Side-chain changes in an antibody Fv designed against HPr

The target is the phosphocarrier protein HPr from Actinomycetes: MASKTVIVGSKVGLHARPASVFAQAVSNSGVTVMLTTAGAKTINAASILSVLSLGIEYGDTVTLSSEDAGAETVLESLAELLASELDT

The starting binder is an antibody Fv: VH: QVQLVQSGAEVKKPGSSVKVSCKASGGNYETDFTHWVRQAPGQGLEWMGGINLEDGMTDYNQRFKGRVTITADESTSTAYMELSSLRSEDTAVYYCARNLVDIKTKKNKLYWGQGTLVTVSS VL: DIVMTQTPLSLSVTPGQPASISCRSSQSFLLLGALVFVHWYLQKPGQSPQLLIYFVSNRFSGVPDRFSGSGSGTDFTLKISRVEAEDVGVYYCMQVNLDNWTFGQGTKLEIK

Computed backbone of the complex, before any changes:
């Protein structure tokens, strides 16, 4: 299992448009990605509704994980996306 | 077993519109992101756009300049692609390709429809 | 926007001989700052595309080990160590990024 921990960089947090952009990227990757919060809640990162339910804010730490072969590169790229400013 | 079934072949006149459907069956899905790809005779594959069935958010290839509209009916697991102002160059096989996350296994996999031939001729 | 350029566009191979297909991206992953993934597809005559290699080098389930993918930056390669008759068709590289999918032009593989 690969994992990558990242600090959320979107100043509005992972809500509305930033959440949709992220969930779309996970879906497009074709990789199964789980997102875990500091509070130990884990959801499928491809689900916009699940992502929104977590209430992730600017500066929060989240962990992305996958058991899929070759997922390390995907997780790295998704982590870079989460660290960036998504709402523009 | 997941199956994608697209609507049947169509013959259209220049200037008209076509709407192609893509129904997913044979499973229960947590998420669904549907892509539309076309292939003109003897040519390569061209991405047209996609829709996330969970929230209705769409993305389009700007090459089509707003001629393409992608919609979905989540209750029937059916995605639609409508191409307006048809030209002879739009003669192609139109494929749906869907990223589906199985609700039980959580696996994210990409499935392709069988393709729909749309012929545009006067 | 990213353009994926394949070479050669056509390839005629004697059975049992190797084949190599190149795919070049117009822009590097490192320069874009966005998610860019490279996959390889085979479209056999009369069929929908089928995934061969995902994320540059990972063989999809059921794909023979004579297929391999490699590359980084802007240059990606699909290799077939020993071509068989069932390998005929058109090979596409494809990139996936946040905004879209982009296909190469395709490489038609034929048996001599």
């Amino acid at each position: 299992m690969a994992s990558k921990t990242v600090i959320v960089g979107s100043k509005v947090g992972l809500h509305a448009r930033p959440a949709s952009v992220f969930a779309q990227a996970v879906s497009n990757s074709g990789v199964t990605v789980m997102l875990t919060t500091a509070g130990a809640k884990t959801i499928n990162a491809a689900s916009i509704l699940s992502v929104l339910s977590l209430g992730i804010e600017y500066g929060d730490t989240v962990t992305l994980s996958s058991e899929d072969a070759g997922a390390e590169t995907v997780l790295e790229s998704l982590a870079e996306l989460l660290a960036s400013e998504l709402d523009t | 077993q997941v199956q994608l079934v697209q609507s049947g072949a169509e013959v259209k006149k220049p200037g008209s519109s076509v709407k192609v459907s893509c129904k997913a069956s044979g499973g229960n899905y947590e998420t669904d992101f549907t892509h539309w790809v076309r292939q003109a005779p003897g040519q390569g594959l061209e991405w047209m756009g996609g829709i996330n069935l969970e929230d209705g958010m769409t993305d389009y290839n700007q090459r089509f300049k707003g001629r393409v509209t992608i919609t979905a009916d989540e209750s029937t697991s059916t995605a639609y692609m409508e191409l307006s102002s048809l030209r002879s160059e739009d003669t192609a096989v139109y494929y749906c390709a869907r990223n589906l996350v199985d609700i039980k296994t959580k696996k994210n996999k990409l499935y392709w429809g069988q393709g729909t031939l749309v012929t545009v001729s006067s | 926007d990213i353009v994926m350029t394949q070479t050669p566009l056509s390839l005629s191979v004697t059975p049992g001989q190797p084949a190599s297909i190149s795919c070049r991206s117009s822009q590097s992953f490192l320069l874009l700052g966005a998610l860019v993934f490279v996959h390889w597809y085979l479209q056999k005559p009369g069929q929908s595309p089928q995934l061969l290699i995902y994320f540059v080098s990972n063989r999809f389930s059921g794909v023979p080990d004579r297929f391999s993918g490699s590359g980084s930056g802007t240059d990606f390669t699909l290799k077939i160590s020993r071509v068989e008759a069932e390998d005929v068709g058109v090979y596409y590289c494809m990139q996936v990024n946040l905004d879209n999918w982009t296909f190469g032009q395709g490489t038609k593989l034929e048996i001599k």

Binder residues carry the label HC (heavy chain) or LC (light chain) and are numbered sequentially along each chain. Unlabelled residues belong to HPr. All structures and binding effects described here are computed, and none has been measured.

The site centres on the HPr helix bearing Gln24, Ser27 and Asn28, which meet HC Phe33, HC Asn99 and HC His35 respectively. On one side, CDR-H2 reaches Ser47 and the helical residues Ile48 and Leu49. On the other, the light chain covers Ala69, Val74 and Ser77, while CDR-H3 follows the loop from Gly30 to Thr32. Each mutant is built on and compared with the template, the best design so far.

The mutant HC Glu54Asn/HC Asn108Gln/LC Leu35Phe is predicted to bind far more loosely than the starting template. Originally, HC Glu54 in CDR-H2 hydrogen-bonds to Ser47 and the backbone of Ile48 and Leu49, HC Asn108 in CDR-H3 bonds to the backbone of Val26 and Val31, and LC Leu35 in CDR-L1 rests on Ser77. The mutant cannot be placed reliably on HPr, so its contacts are unknown, and this comparison cannot single out a cause.

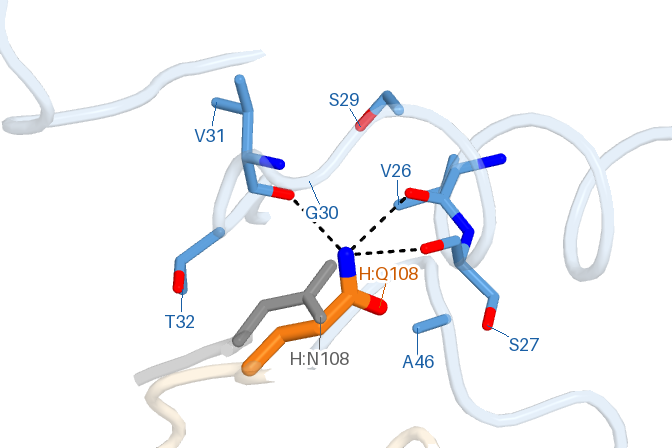
HC Asn108Gln is shown near Val26, Val31 and Thr32, with the old side chain gray, the new one orange and target residues blue. In every panel, a dashed line is a polar contact in that particular model; the discussion ignores those that don't recur across predictions.

For HC Asn99Thr, predicted binding deteriorates. The asparagine, in CDR-H3, lies against Ser27. Threonine is also polar, but it is shorter and branches close to the backbone, which may fit this helix face poorly. No dependable model of the complex is available to check that inference.

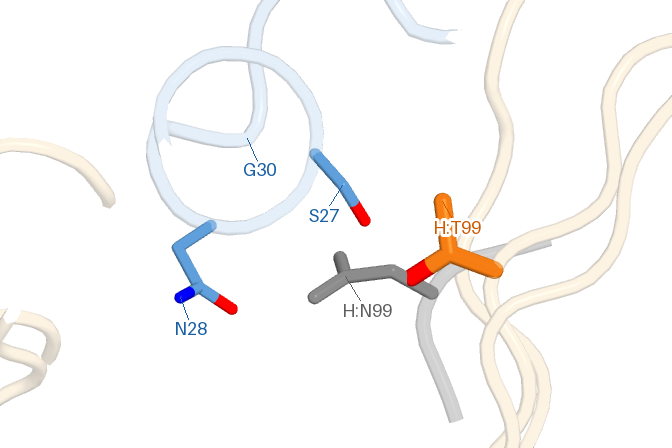
HC Asn99Thr is shown with Ser27, Asn28 and Gly30.

For LC Phe55Leu, the computed call is neutral, and the template stays. The CDR-L2 phenylalanine touches Ser29, Val31 and Val74, whereas leucine keeps only Val74. Elsewhere, HC Glu30 gains contact with Asn44. A smaller hydrophobic group may be enough here, or the new contact may offset the loss.

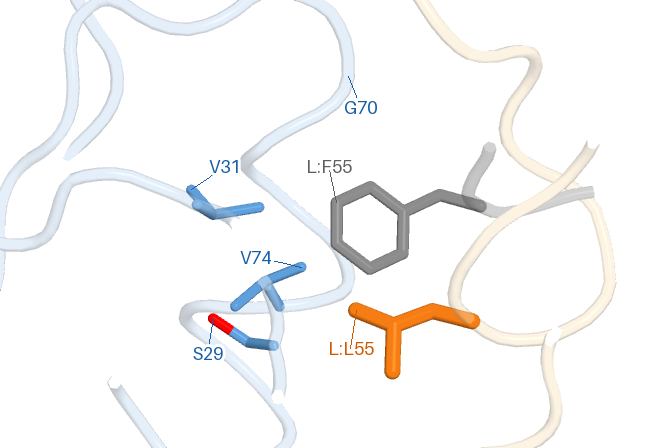
LC Phe55Leu is shown with Ser29, Val31 and Val74.

HC Glu54Leu/HC Met57Phe/LC Trp101Asn is expected to bind much more weakly, and its position on HPr is uncertain. Leucine cannot make the glutamate's side-chain hydrogen bonds around Ser47, which is one plausible cost. HC Met57 in CDR-H2 only grazes Ser20 and Gln24, as LC Trp101 in CDR-L3 does Asn28, but either change could contribute.

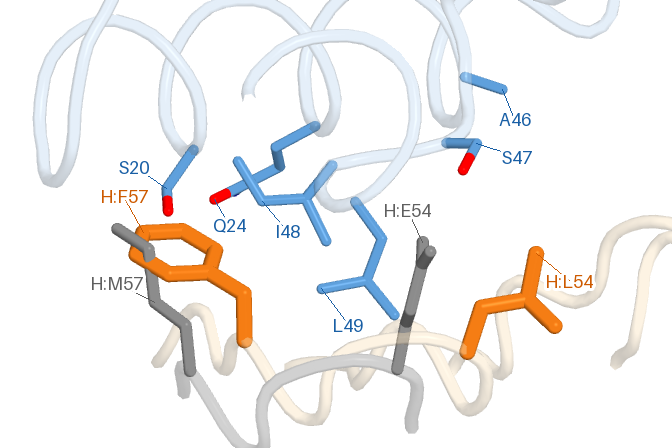
HC Glu54Leu/HC Met57Phe is laid onto the template's pose near Ser20, Gln24, Ser47 and Ile48.

With HC Asn108Asp/LC Phe37Met/LC Asn58Arg, modelled binding falls sharply, leaving no trustworthy arrangement to inspect. Aspartate brings a negative charge toward the backbone of Val26 and Val31. Methionine removes a CDR-L1 ring that lies on Ser29, Val74 and Ser77, and arginine adds bulk and charge where CDR-L2 skims Ala69 and Gly70. Their effects cannot be separated.

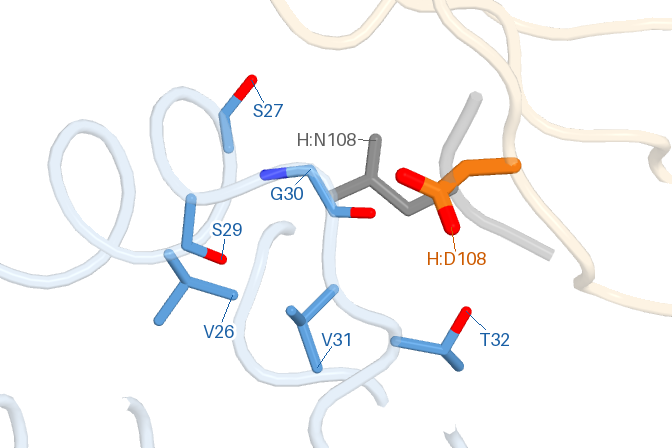
HC Asn108Asp is laid onto the template's pose near Val26, Gly30 and Val31.

HC Asn108Ile is predicted to be about neutral and is not kept. Isoleucine gives up the hydrogen bonds to the Val26 and Val31 backbone, nestles against Ser27, Val31 and Thr32, and retains the main-chain bond to Thr32. Other contacts shift both ways: HC Phe33 gains Ala23, for example, while HC Asn99 loses Ser27. The asparagine's side-chain bonds appear replaceable, perhaps by nonpolar contact.

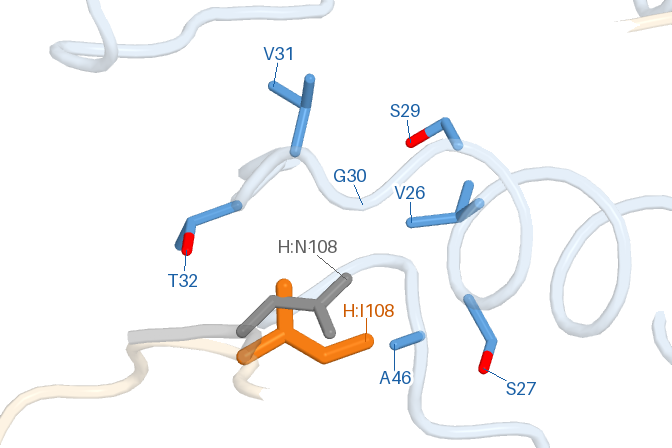
HC Asn108Ile is shown with Ser27, Val31 and Thr32.

HC Asn52Val/LC Leu35Phe/LC Phe55Tyr binds far more loosely in the prediction. HC Asn52 in CDR-H2 only brushes Ile48, while the light-chain changes enlarge side chains already touching Ser77 and the patch of Ser29, Val31 and Val74. Crowding is possible, but the mutant's geometry is too uncertain to show it.

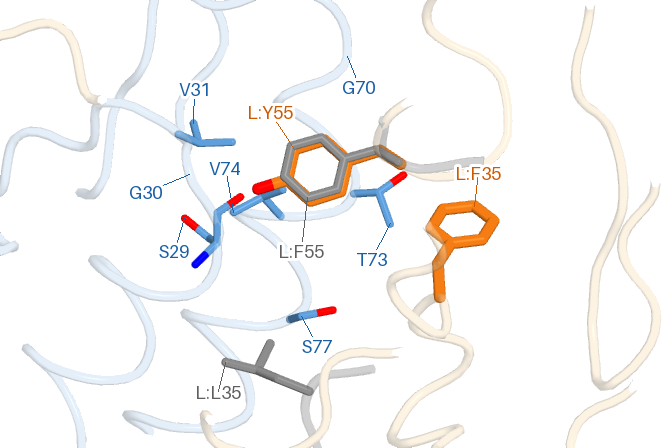
LC Phe55Tyr/LC Leu35Phe is laid onto the template's pose near Ser29, Val31, Val74 and Ser77.

For HC Phe33Trp/HC Glu54Asn/HC Asn108Arg, expected binding deteriorates greatly. The changes enlarge the CDR-H1 ring on Gln24, shorten and neutralize the side chain at Ser47, and put a long cation beside Gly30 and Val31. No clear binding mode emerges, and the joint result says little about any one change.

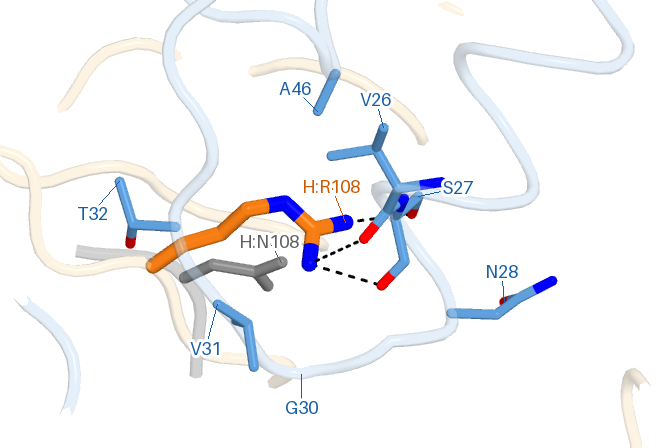
HC Asn108Arg is shown with Val26, Gly30, Val31 and Thr32.

On LC Trp101Arg, the computed verdict is unfavorable. The tryptophan hardly reaches Asn28 and the mutant has no reliable placement, so target contacts do not explain the loss. The large ring may help support the binding loops where the two chains meet.

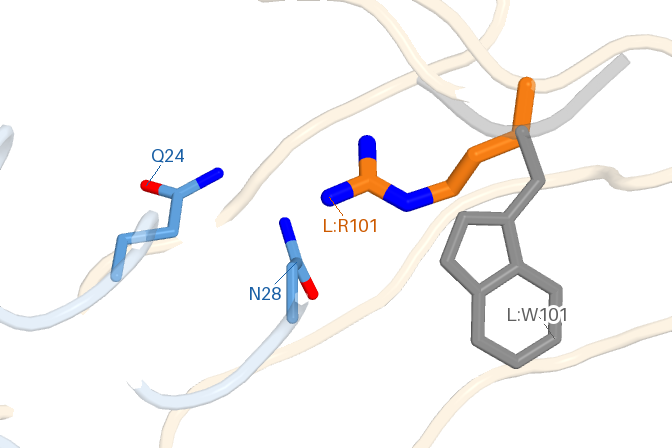
LC Trp101Arg is laid onto the template's pose near Gln24 and Asn28.

HC Glu54Asn alone is predicted to bind much more loosely, with no well-defined complex. The glutamate bonds to Ser47 and to the backbone of Ile48 and Leu49 at the start of a helix, where exposed NH groups suit a carboxylate. Asparagine probably lacks both the reach and the charge. This change could by itself account for the losses in the earlier mutants that contain it.

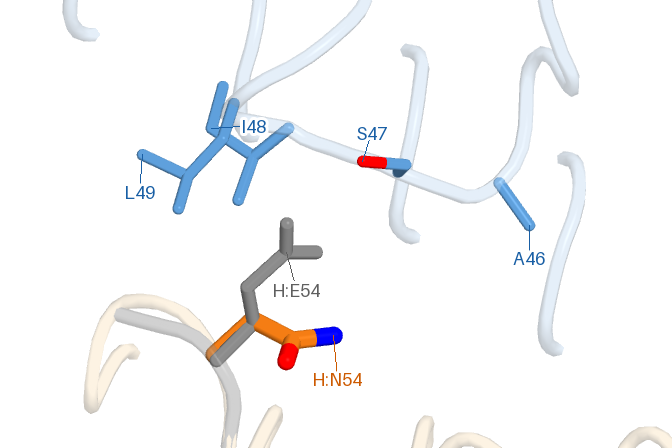
HC Glu54Asn is laid onto the template's pose near Ser47, Ile48 and Leu49.

For HC Phe33Trp alone, predicted binding improves, and this mutant becomes the template. Phenylalanine touches only Gln24. Tryptophan spreads across Ala23, Gln24, Ser27 and Ile48 and hydrogen-bonds to the Ala46 backbone, so its larger ring and NH donor seem to bridge two parts of the site. Nearby, HC Asn99 now bonds to Ser27, and HC Asn108 trades its bonds to Val26 and Val31 for one to Asn44. The earlier triple mutant containing this tryptophan shows how accompanying changes can hide a useful one.

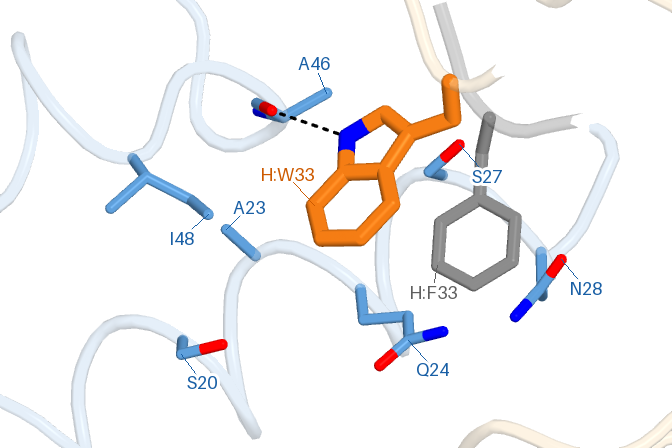
HC Phe33Trp is shown with Ala23, Gln24, Ser27, Ala46 and Ile48.

For HC Thr31Ala/HC Thr105Gly/HC Leu110Phe, the computed call is favorable, and all three changes join the template. The CDR-H1 threonine by now touches Asn44, Ala46 and Ser47, and alanine keeps only Ser47. In CDR-H3, glycine comes just within reach of Met34 and Asn44, where threonine has no lasting contact, and neither residue at HC 110 steadily meets HPr. HC Val101 gains contact with Asn44, and HC Glu54 recovers its bond to the Leu49 backbone. Smaller side chains may let the loops settle, but no single change can be credited.

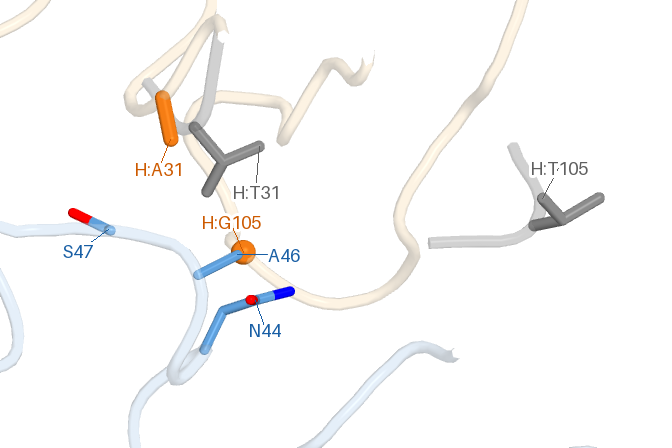
HC Thr31Ala/HC Thr105Gly is shown with Asn44, Ala46 and Ser47.

HC Ala31Trp/HC Trp33Thr/HC Asp55Ile is expected to bind far more loosely than this new template, and cannot be positioned with confidence. It adds a bulky ring beside Ser47, removes the ring spanning Ala23 and Ile48, and makes a CDR-H2 residue at the edge of Ile48 hydrophobic. Losing the bridging tryptophan is a likely contributor, though it is not isolated here.

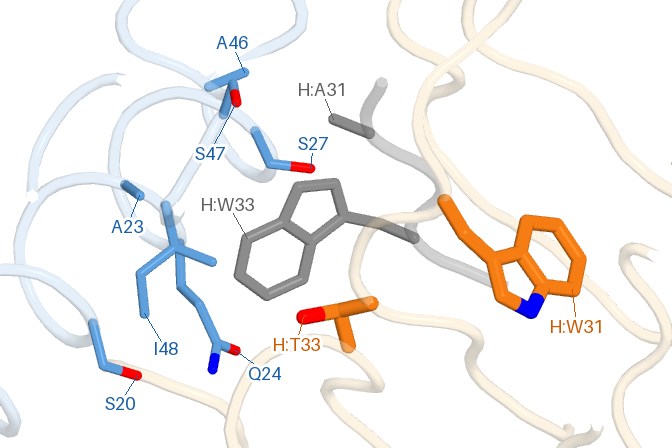
HC Trp33Thr/HC Ala31Trp is shown with Ala23, Gln24, Ser47 and Ile48.

With HC Val101Pro, modelled binding drops steeply. The valine leans on Asn44, and the mutant's contacts are unresolved. Proline restricts the backbone and removes its NH, so the large effect may reflect a reshaped CDR-H3 more than a lost contact.

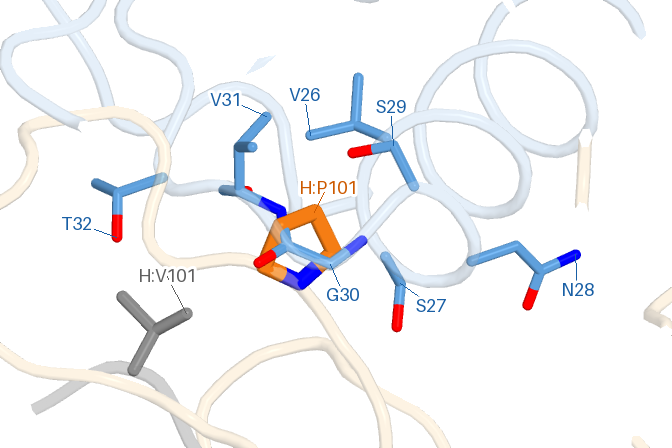
HC Val101Pro is laid onto the template's pose beside the stretch from Val26 to Thr32.

The prediction for HC Asn52Trp/HC Glu54Asn/LC Asn97His is strongly unfavorable, with no settled orientation on HPr. The mutant again loses the carboxylate at Ser47, which may be explanation enough. It also puts a large ring near Ile48 and alters a CDR-L3 residue whose main chain bonds to Asn28.

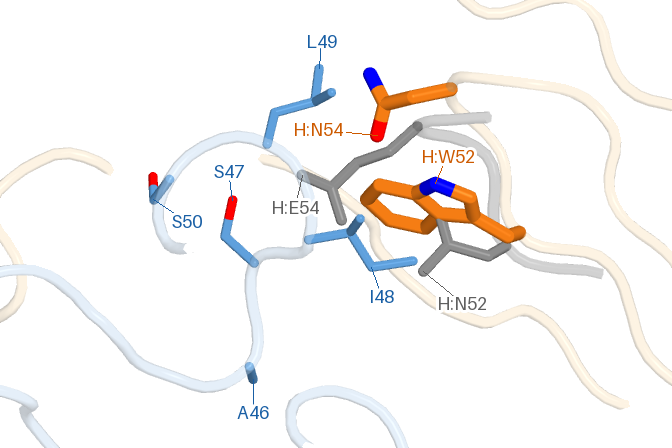
HC Glu54Asn/HC Asn52Trp is laid onto the template's pose near Ser47, Ile48 and Leu49.

HC Trp33Glu/LC Tyr54Thr/LC Asn58Tyr is computed to bind much more weakly. Glutamate puts a charge where the indole covers Ala23 and Ile48. Threonine is probably too short to replace the framework tyrosine, which touches Val31 and bonds to the Ala69 backbone, and the new tyrosine adds bulk at Gly70. Without a credible model of the complex, any of these may be responsible.

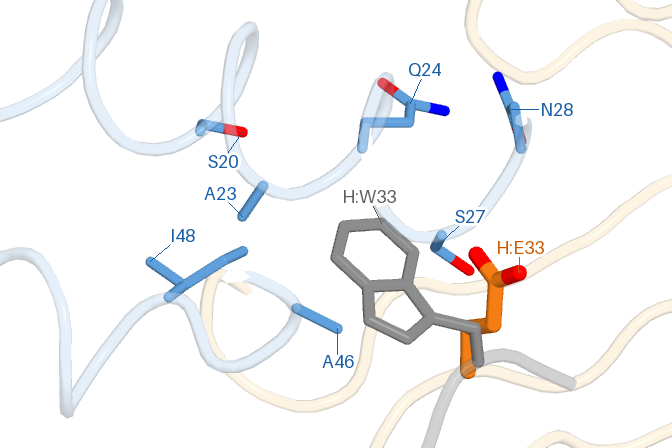
HC Trp33Glu is laid onto the template's pose near Ala23, Gln24, Ser27 and Ile48.

The best design overall carries HC Thr31Ala/HC Phe33Trp/HC Thr105Gly/HC Leu110Phe. It is predicted to bind far better than the start, with moderate confidence in the modelled interface.

Its sequence is: VH: QVQLVQSGAEVKKPGSSVKVSCKASGGNYEADWTHWVRQAPGQGLEWMGGINLEDGMTDYNQRFKGRVTITADESTSTAYMELSSLRSEDTAVYYCARNLVDIKGKKNKFYWGQGTLVTVSS VL: DIVMTQTPLSLSVTPGQPASISCRSSQSFLLLGALVFVHWYLQKPGQSPQLLIYFVSNRFSGVPDRFSGSGSGTDFTLKISRVEAEDVGVYYCMQVNLDNWTFGQGTKLEIK

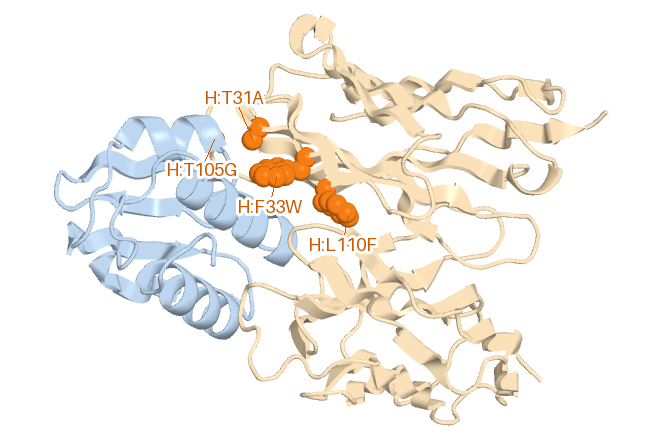
The whole final complex is shown with HPr pale blue, the binder pale orange and the side chains that differ from the start as orange spheres.

Against this face of HPr, the predictions favor two anchors: a tryptophan at HC 33 that spans the central helix and Ile48 while bonding to Ala46, and a glutamate at HC 54 that meets Ser47 and the helix backbone beyond it. They also favor asparagine at HC 99 beside Ser27, valine at HC 101 beside Asn44 and tryptophan at LC 101. Small residues at HC 31 and HC 105 with phenylalanine at HC 110 are favored as a set. LC Phe37 and LC Tyr54 supply aromatic contacts around Ser29 and Val31, though neither is tested alone, while HC 108 tolerates isoleucine and LC 55 leucine, at least in the starting design. The predictions argue against removing the HC 54 carboxylate, shrinking HC 33, or placing threonine at HC 99, proline at HC 101 or arginine at LC 101.